The target is a PadR family transcriptional regulator from unclassified Halobaculum.

Target sequence: MDDDLTAFQRDVLYTVASLGDPYGLAIRDELSDYYGTEVNHGRLYPNLDELADRGYLVKTCHDERKNTYSLTDRGRALIVERHEWEADCILQRSERPAPEPTA

Starting minibinder sequence: SEERRRREREVEAEEEEAREELRKVPDSEDGQRLLAKGQEATRIAEGIPDDAEADIALRVAISYFRLAIILLRQLAAR

The two are predicted to dock like this:
């Protein structure tokens, strides 16, 4: 019905975009650094598979049984839309005074 | 301030790089949209007198241009 991705799955998509067709291990390492704790192998790979199944990623098998992950058009669109929403939140505050808290 | 002018020059450089990458993939709707959004954030920053608030908008502009560059390069390499 909709693109109700978890926060973790969205972080994965951003990580793929940042790294440029990374191997799964590179994704795991980058996210572990970001979170400040090790990302579990059993958490990451099922989510990579789900993102690929839902059309956000393409998994490509290479020599030595390693896979790289690439954004699809749908994955890129999701990232662009999320970035726009975040930027609008920040820029709207910059364009006008912040609302006063309700007393 | 001198830091604001430096950031403005950085924005110009990132915009030009994004334009170059878009020329390689001119039909990219995402690339076109990201470029336009970065340009909009730049215009917003130009209208902000406070340097700290302007810096936020300038950094947003840079983020749009850099995201465009990253995604367009990946598309061009396909």
């Amino acid at each position: 019905m909709d693109d109700d991705l978890t926060a973790f799955q969205r972080d994965v998509l951003y990580t793929v975009a940042s790294l440029g067709d990374p191997y799964g291990l590179a994704i795991r390492d980058e996210l572990s650094d970001y979170y400040g704790t090790e990302v579990n192998h059993g958490r990451l790979y099922p989510n990579l598979d789900e993102l690929a199944d839902r059309g956000y990623l393409v998994k490509t098998c290479h020599d030595e049984r390693k896979n790289t992950y690439s954004l699809t058009d749908r994955g890129r669109a999701l990232i662009v839309e999320r970035h726009e929403w975040e930027a609008d939140c920040i820029l709207q505050r910059s364009e006008r005074p912040a609302p006063e808290p309700t007393a | 301030s001198e830091e604001r002018r430096r950031r403005e020059r950085e924005v110009e450089a990132e915009e030009e790089e994004a334009r170059e990458e878009l020329r390689k993939v001119p039909d990219s709707e995402d690339g076109q949209r990201l470029l336009a959004k970065g340009q909009e954030a730049t215009r917003i920053a130009e209208g902000i007198p406070d340097d700290a608030e302007a810096d936020i908008a300038l950094r947003v502009a840079i983020s749009y241009f850099r995201l465009a560059i990253i995604l367009l390069r990946q598309l061009a390499a396909r």

Nothing here has been measured in an assay; all structures and effects on binding are model predictions.

## Variant 1: positions 33 and 34

Arg33 to Glu and Leu34 to Asp in the binder: predicted to bind far more poorly than the starting design, which remains the template, the best design so far. In the template's helix 2, Arg33 forms a salt bridge with target Glu84, and Leu34 rests on target Val80. The variant cannot be placed reliably, plausibly because one new carboxylate would face another acid and the other a hydrophobic surface.

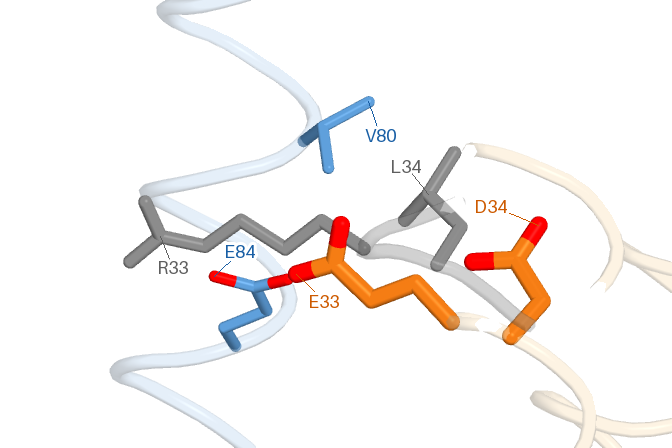
Arg33 to Glu and Leu34 to Asp near target Val80 and Glu84, with old side chains gray, new ones orange and target residues blue. Each close-up shows one of several predicted models, with close polar atoms joined by dashes; a bond that most other predictions lack is treated as absent in the text.

## Variant 2: positions 41 and 67

With Ala41 to Glu and Leu67 to Val in place, the binder is expected to bind much worse, so the template stays. Binder Ala41 grazes target Leu91, while Leu67, on helix 3, lies against target Ile79 and His83. No dependable complex emerges for the variant. A charge beside a hydrophobic residue, valine's shorter reach, or both could be responsible.

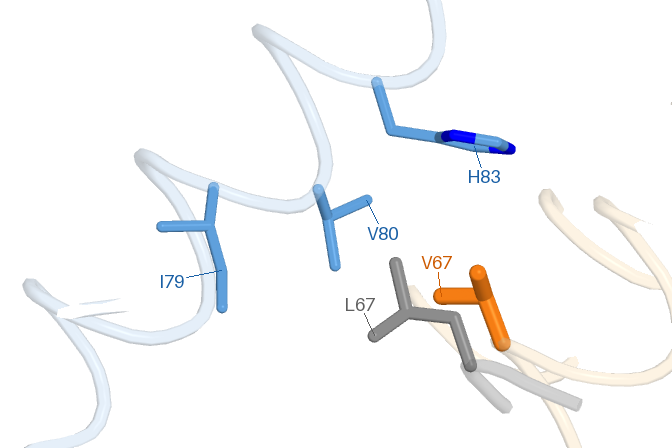
Leu67 to Val, with target Ile79, Val80 and His83.

## Variant 3: positions 33 and 56

Consider Arg33 to Tyr and Ile56 to Tyr. Predicted affinity falls far below the template's, and neither is kept. Tyrosine cannot reproduce the salt bridge from binder Arg33 to target Glu84, and a ring may fit poorly where Ile56 brushes target Ile90 and Ser94. The variant's placement is too uncertain to confirm either idea.

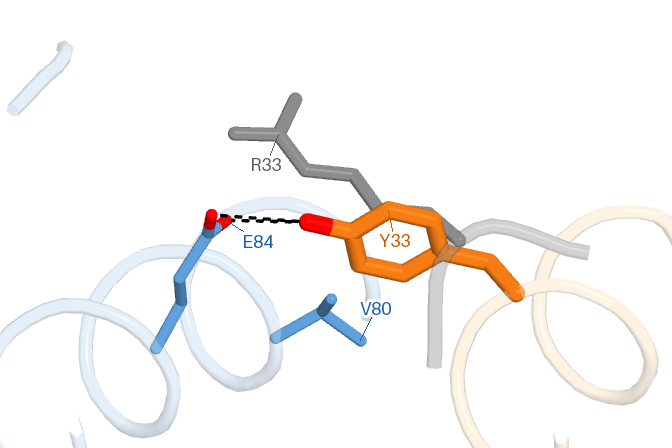
Arg33 to Tyr, with target Val80 and Glu84.

## Variant 4: position 60

In silico, the Val60 to Tyr variant's affinity declines relative to the template, which stands. Binder Val60 nestles against target Ile90 and Leu91 from helix 3. The new contacts are unresolved, but this single change suggests that the aliphatic patch accommodates a bulky, polar-tipped ring poorly.

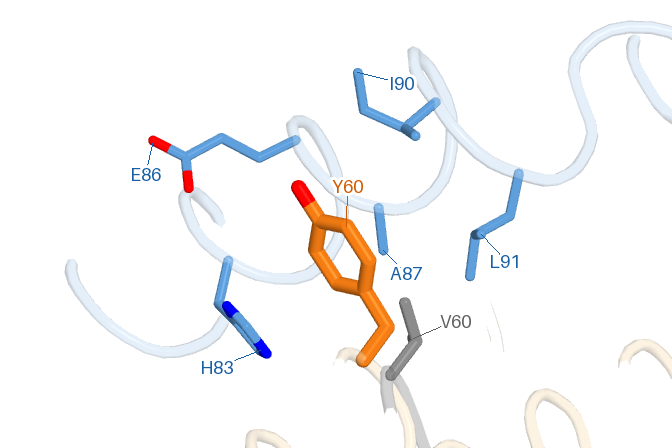
Val60 to Tyr, with target Ala87, Ile90 and Leu91.

## Variant 5: position 71

Changing binder Leu71 to Met weakens predicted affinity, so leucine stays. It lies against target Arg76, whose side chain offers a nonpolar stretch below its charged tip. The variant has no trustworthy docking. Since methionine is also hydrophobic, leucine's shape and lower flexibility may be what matter.

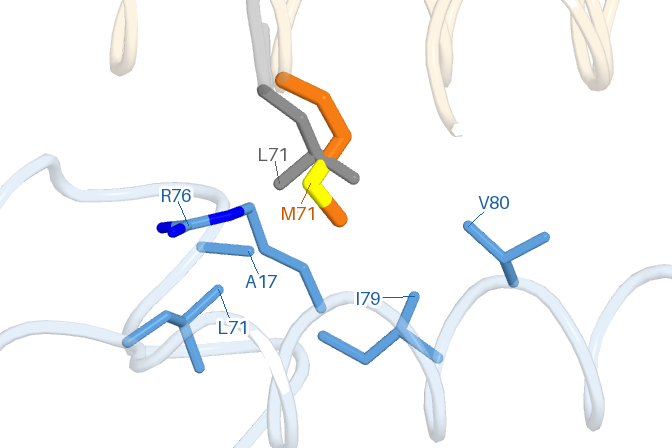
Binder Leu71 to Met, with target Ala17, Arg76, Ile79 and Val80.

## Variant 6: positions 28 and 30

Ser28 to Asn and Asp30 to Phe: predicted to give a far better binder, which becomes the template. Binder loop residue 28 makes no lasting target contact in either form. Asp30 touched target Val80, whereas Phe30 spreads across target Asp73, Arg76 and Ala77. Replacing an acid near target Asp73 with a broad nonpolar ring could explain the gain, though neither change is tested alone.

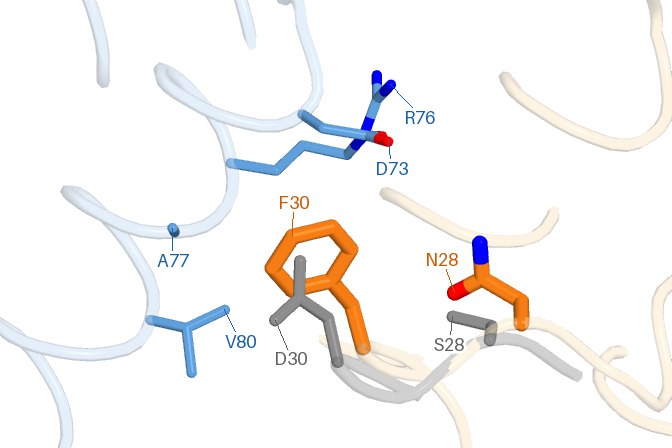
Asp30 to Phe and Ser28 to Asn, with target Asp73, Arg76, Ala77 and Val80.

## Variant 7: positions 30 and 63

With Phe30 to Tyr and Ser63 to Asp, the binder is expected to bind worse, and both are dropped. Tyr30 meets target Ala77 and Val80 but gives up Asp73 and Arg76. Binder Ser63 hydrogen-bonded to target His83, which Asp63 only skims. Either loss could account for the decline.

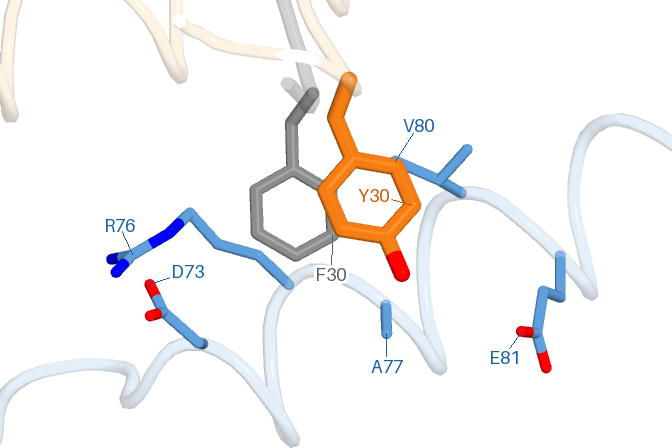
Phe30 to Tyr, with target Asp73, Arg76, Ala77 and Val80.

## Variant 8: positions 30, 33 and 78

Consider Phe30 to Trp, Arg33 to Lys and Arg78 to Thr. Computed affinity is lowered, and the template holds. Trp30 trades target Asp73 for Val80, while Lys33 keeps the bridge to target Glu84 but leaves Val80. At the binder's end, Thr78 removes a charge repulsion with target Arg76 but forfeits a salt bridge to target Asp21. Binder Leu75 also comes off target Arg76. The cost cannot be assigned to any one change.

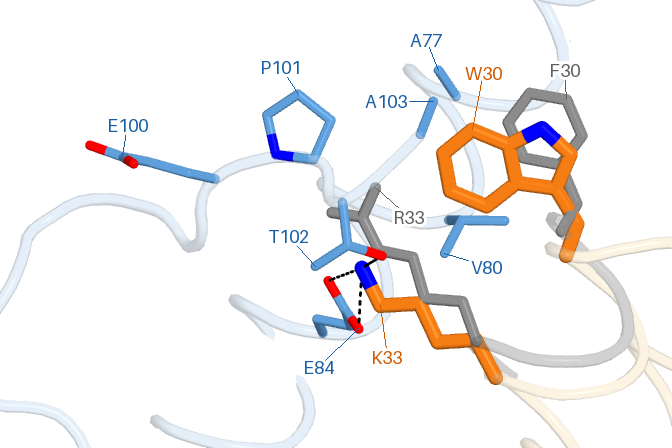
Phe30 to Trp and Arg33 to Lys, with target residues including Ala77, Val80 and Glu84.

## Variant 9: positions 33 and 74

For Arg33 to Leu with Gln74 to Tyr, modelled affinity declines sharply, leaving the template unchanged. Binder Gln74 hydrogen-bonds to the backbone of target Ala17 and sits against Gly20. No convincing bound arrangement is found for the variant. Tyrosine may be unable to match that close approach, and Leu33 has no charge to pair with target Glu84.

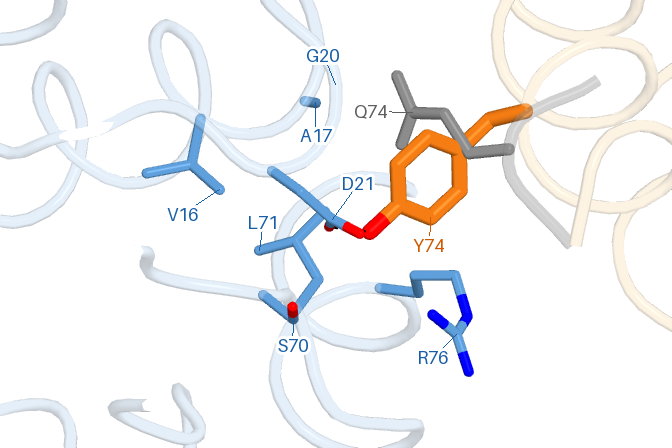
Gln74 to Tyr, with target Val16, Ala17, Gly20 and Asp21.

## Variant 10: positions 56, 71 and 78

Together, Ile56 to Glu, Leu71 to Val and Arg78 to Gly greatly weaken the binder's predicted affinity, and none is kept. With the bound geometry uncertain, the template offers the clues: Glu56 would bring charge near target Ile90, Val71 may fall short of target Arg76, and Gly78 cannot form the salt bridge to target Asp21.

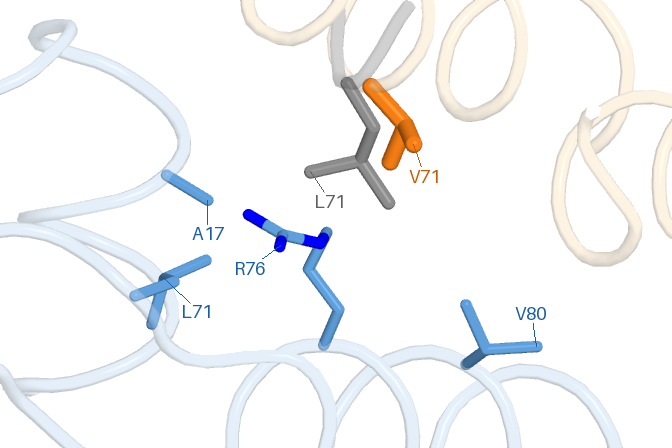
Binder Leu71 to Val, with target Ala17, Leu71, Arg76 and Val80.

## Variant 11: position 64

Tyr64 to Ser in the binder: predicted to bind better, making this the new template. The tyrosine on helix 3 covered target His83, Glu84 and Ala87; serine touches His83 and hydrogen-bonds to it. Binder Phe30, Leu34 and Lys37 gain contacts with target Val80, His83 and Ala87, respectively, although Arg33 leaves target Val80 and Ser63 loses its bond to His83. Removing the ring perhaps lets helix 2 settle closer.

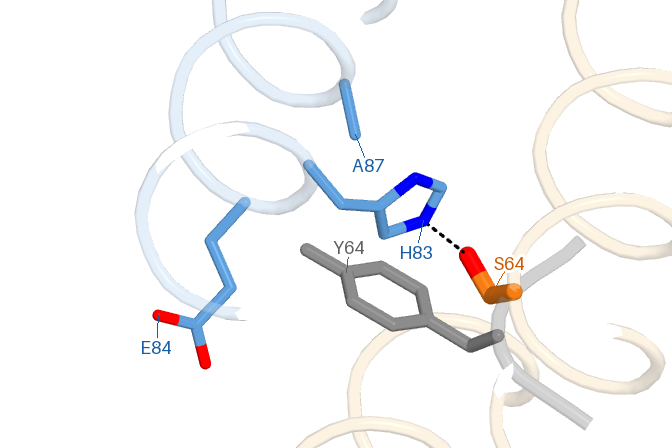
Tyr64 to Ser, with target His83, Glu84 and Ala87.

## Variant 12: positions 44, 64 and 71

With Ile44 to Val, Ser64 to Glu and Leu71 to Ile, the binder is expected to bind far worse, and the template is retained. The model cannot settle on a complex. Val44 may reach target Leu91 and Glu95 less well, Glu64 would replace the small partner of target His83 with an acid near Glu84, and isoleucine's branching may suit target Arg76 poorly.

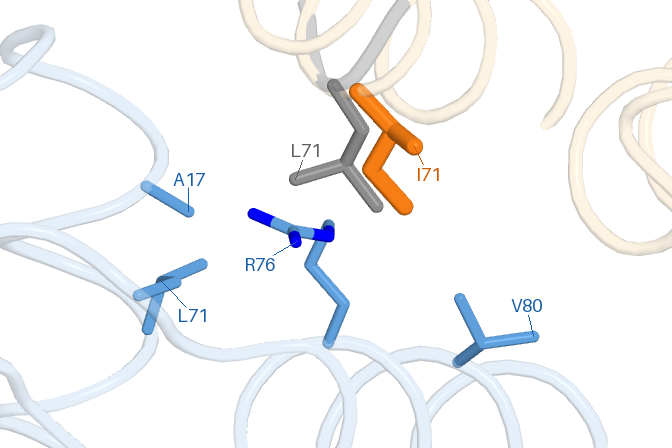
Binder Leu71 to Ile, with target Ala17, Leu71, Arg76 and Val80.

## Variant 13: positions 33 and 57

Consider Arg33 to Thr and Ala57 to Glu. Predicted affinity is greatly lowered, and both are discarded. Thr33 still touches target Glu84, but the salt bridge is gone. Where Ala57 grazed target Leu91 and Ser94, Glu57 puts a charged side chain against Leu91, probably an unfavorable match. Binder Ile44 also loses target Glu95, and Leu67 loses target Ile79.

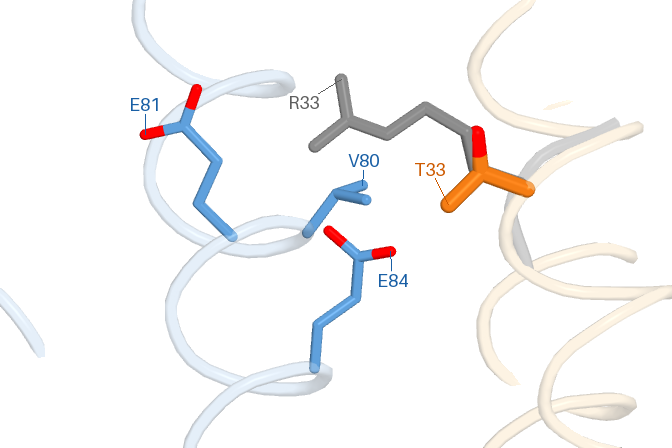
Arg33 to Thr, with target Val80, Glu81 and Glu84.

## Variant 14: positions 56, 71 and 75

In silico, the binder with Ile56 to Thr, Leu71 to Pro and Leu75 to Pro has far lower affinity than the template, which stays. Thr56 only brushes target Ile90. Both leucines lay against target Arg76; now Pro71 makes a backbone hydrogen bond to it and Pro75 disengages. The binder shifts, separating Phe30 from target Asp73 and breaking Gln74's bond to target Ala17. Proline lacks a backbone amide hydrogen and probably distorts helix 3.

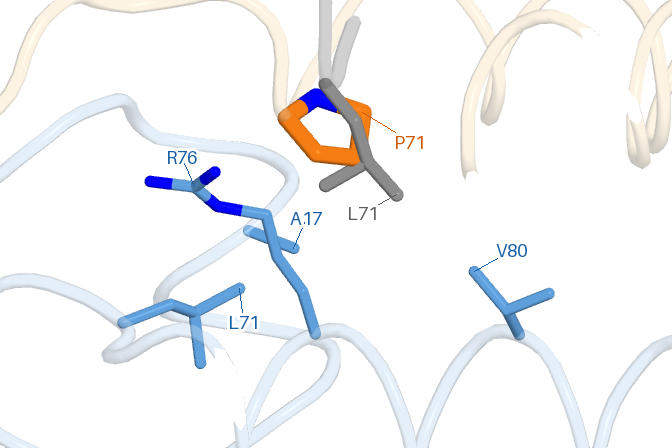
Binder Leu71 to Pro, with target Ala17, Leu71, Arg76 and Val80.

## Variant 15: positions 53, 60 and 64

Combining Glu53 to Leu, Val60 to Met and Ser64 to Tyr severely weakens computed affinity, and none carries forward. In the template, Glu53 skims target Ser94, and Val60 fits against target Ala87, Ile90 and Leu91. The variant's contacts cannot be read with confidence. Restoring binder Tyr64 undoes an earlier gain and likely contributes, but the other changes may add to the loss.

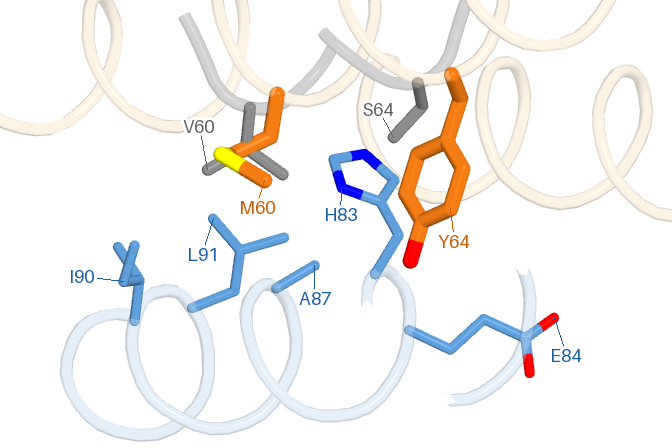
Val60 to Met and Ser64 to Tyr, with target His83, Glu84, Ala87, Ile90 and Leu91.

## Variant 16: positions 57 and 70

Ala57 to Val and Ile70 to Ser: a better binder by prediction, and the new template. Both make only light contacts, with Val57 adding target Ile90 to Leu91 and Ser94, and Ser70 adding target Ser18 to Ala17. Binder Glu40 now reaches target Leu91 and Ile44 reaches target Ser94, while Phe30 loses target Asp73. A small adjustment in fit may be responsible, but the contacts give no clear explanation.

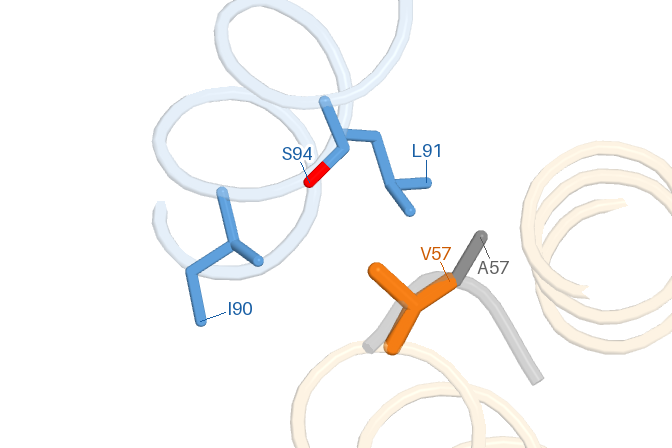
Ala57 to Val, with target Ile90, Leu91 and Ser94.

## Variant 17: position 69

With Ile69 to Ala in place, the binder is expected to bind about the same, and the template keeps isoleucine. Neither side chain engages the target consistently, which probably explains the indifference. Binder Ile44 loses its contact with target Ser94 at no evident cost.

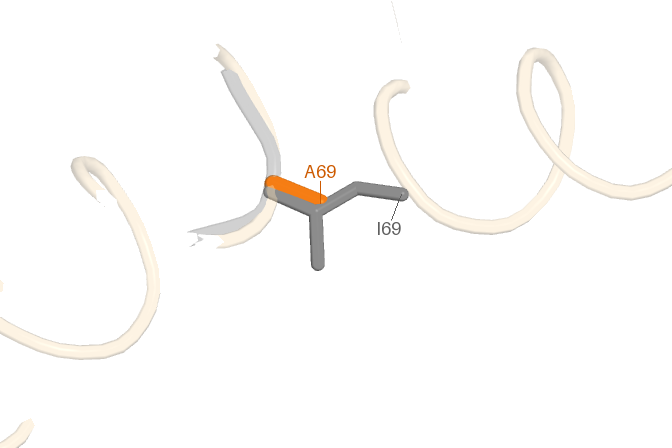
Ile69 to Ala, with no target residue near enough to be drawn.

## Variant 18: positions 20, 60 and 75

Consider Glu20 to Arg, Val60 to Leu and Leu75 to Ala. Predicted affinity is raised over the template's, and all are kept. Binder residue 20, on helix 1, has no persistent target contact before or after. Leu60 meets target Ala87, Ile90 and Leu91 as valine did, while Ala75 gives up leucine's contact with target Arg76. Leu60 may fill its patch more fully without an aromatic ring's bulk, but its contribution is not isolated.

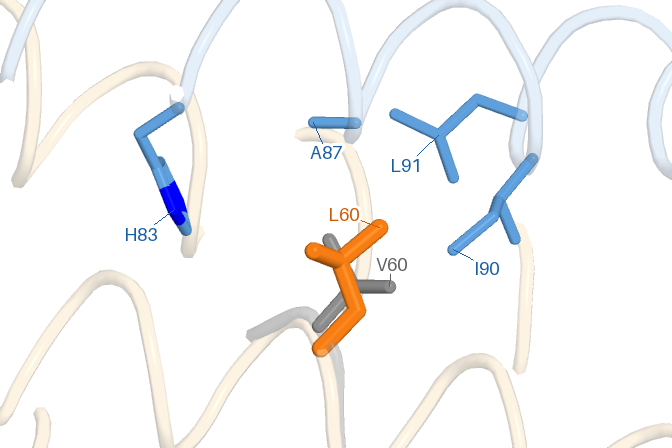
Val60 to Leu, with target His83, Ala87, Ile90 and Leu91.

## The resulting design

Variant 18 is the best overall, with a confidently modelled interface and far better predicted binding than the start. It carries Glu20 to Arg, Ser28 to Asn, Asp30 to Phe, Ala57 to Val, Val60 to Leu, Tyr64 to Ser, Ile70 to Ser and Leu75 to Ala.

Final sequence: SEERRRREREVEAEEEEARRELRKVPDNEFGQRLLAKGQEATRIAEGIPDDAEADIVLRLAISSFRLAISLLRQAAAR

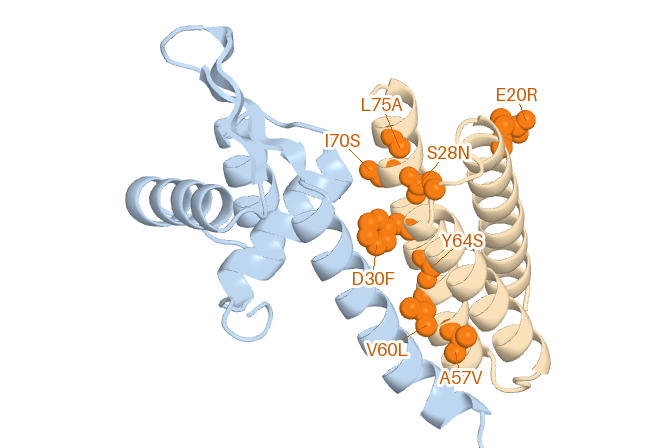
The final complex, with the target pale blue, the binder pale orange and side chains that differ from the start as orange spheres.

## What the target wants

The predictions favor a binder that lays helices 2 and 3 along the target's helical surface from Arg76 to Glu95. On helix 2, they favor phenylalanine at 30 against target Arg76, Ala77 and Val80, and leucine at 34 against target Val80 and His83. Positive charges complement the target's acids: binder Arg33 pairs with Glu84, and binder Lys37 with Asp88. Every variant replacing Arg33 fares worse, though each also carries other changes. Binder Ala41 and Ile44 supply nonpolar cover for target Leu91.

On helix 3, the predictions favor a branched aliphatic residue at 60 for target Ala87, Ile90 and Leu91, a small hydrogen-bonding residue at 64 and leucine at 67 for target His83, and leucine at 71 for target Arg76. The binder's polar Ser70 and Gln74 both hydrogen-bond to the backbone of target Ala17 in the final model. Binder positions 69 and 75 tolerate alanine.

The clearest things to avoid, from single changes, are tyrosine at binder position 60 or 64 and methionine at 71. Combined changes also argue, less directly, against acids at 33, 34, 41, 56, 57, 63 or 64, valine or isoleucine at 71, and prolines within helix 3.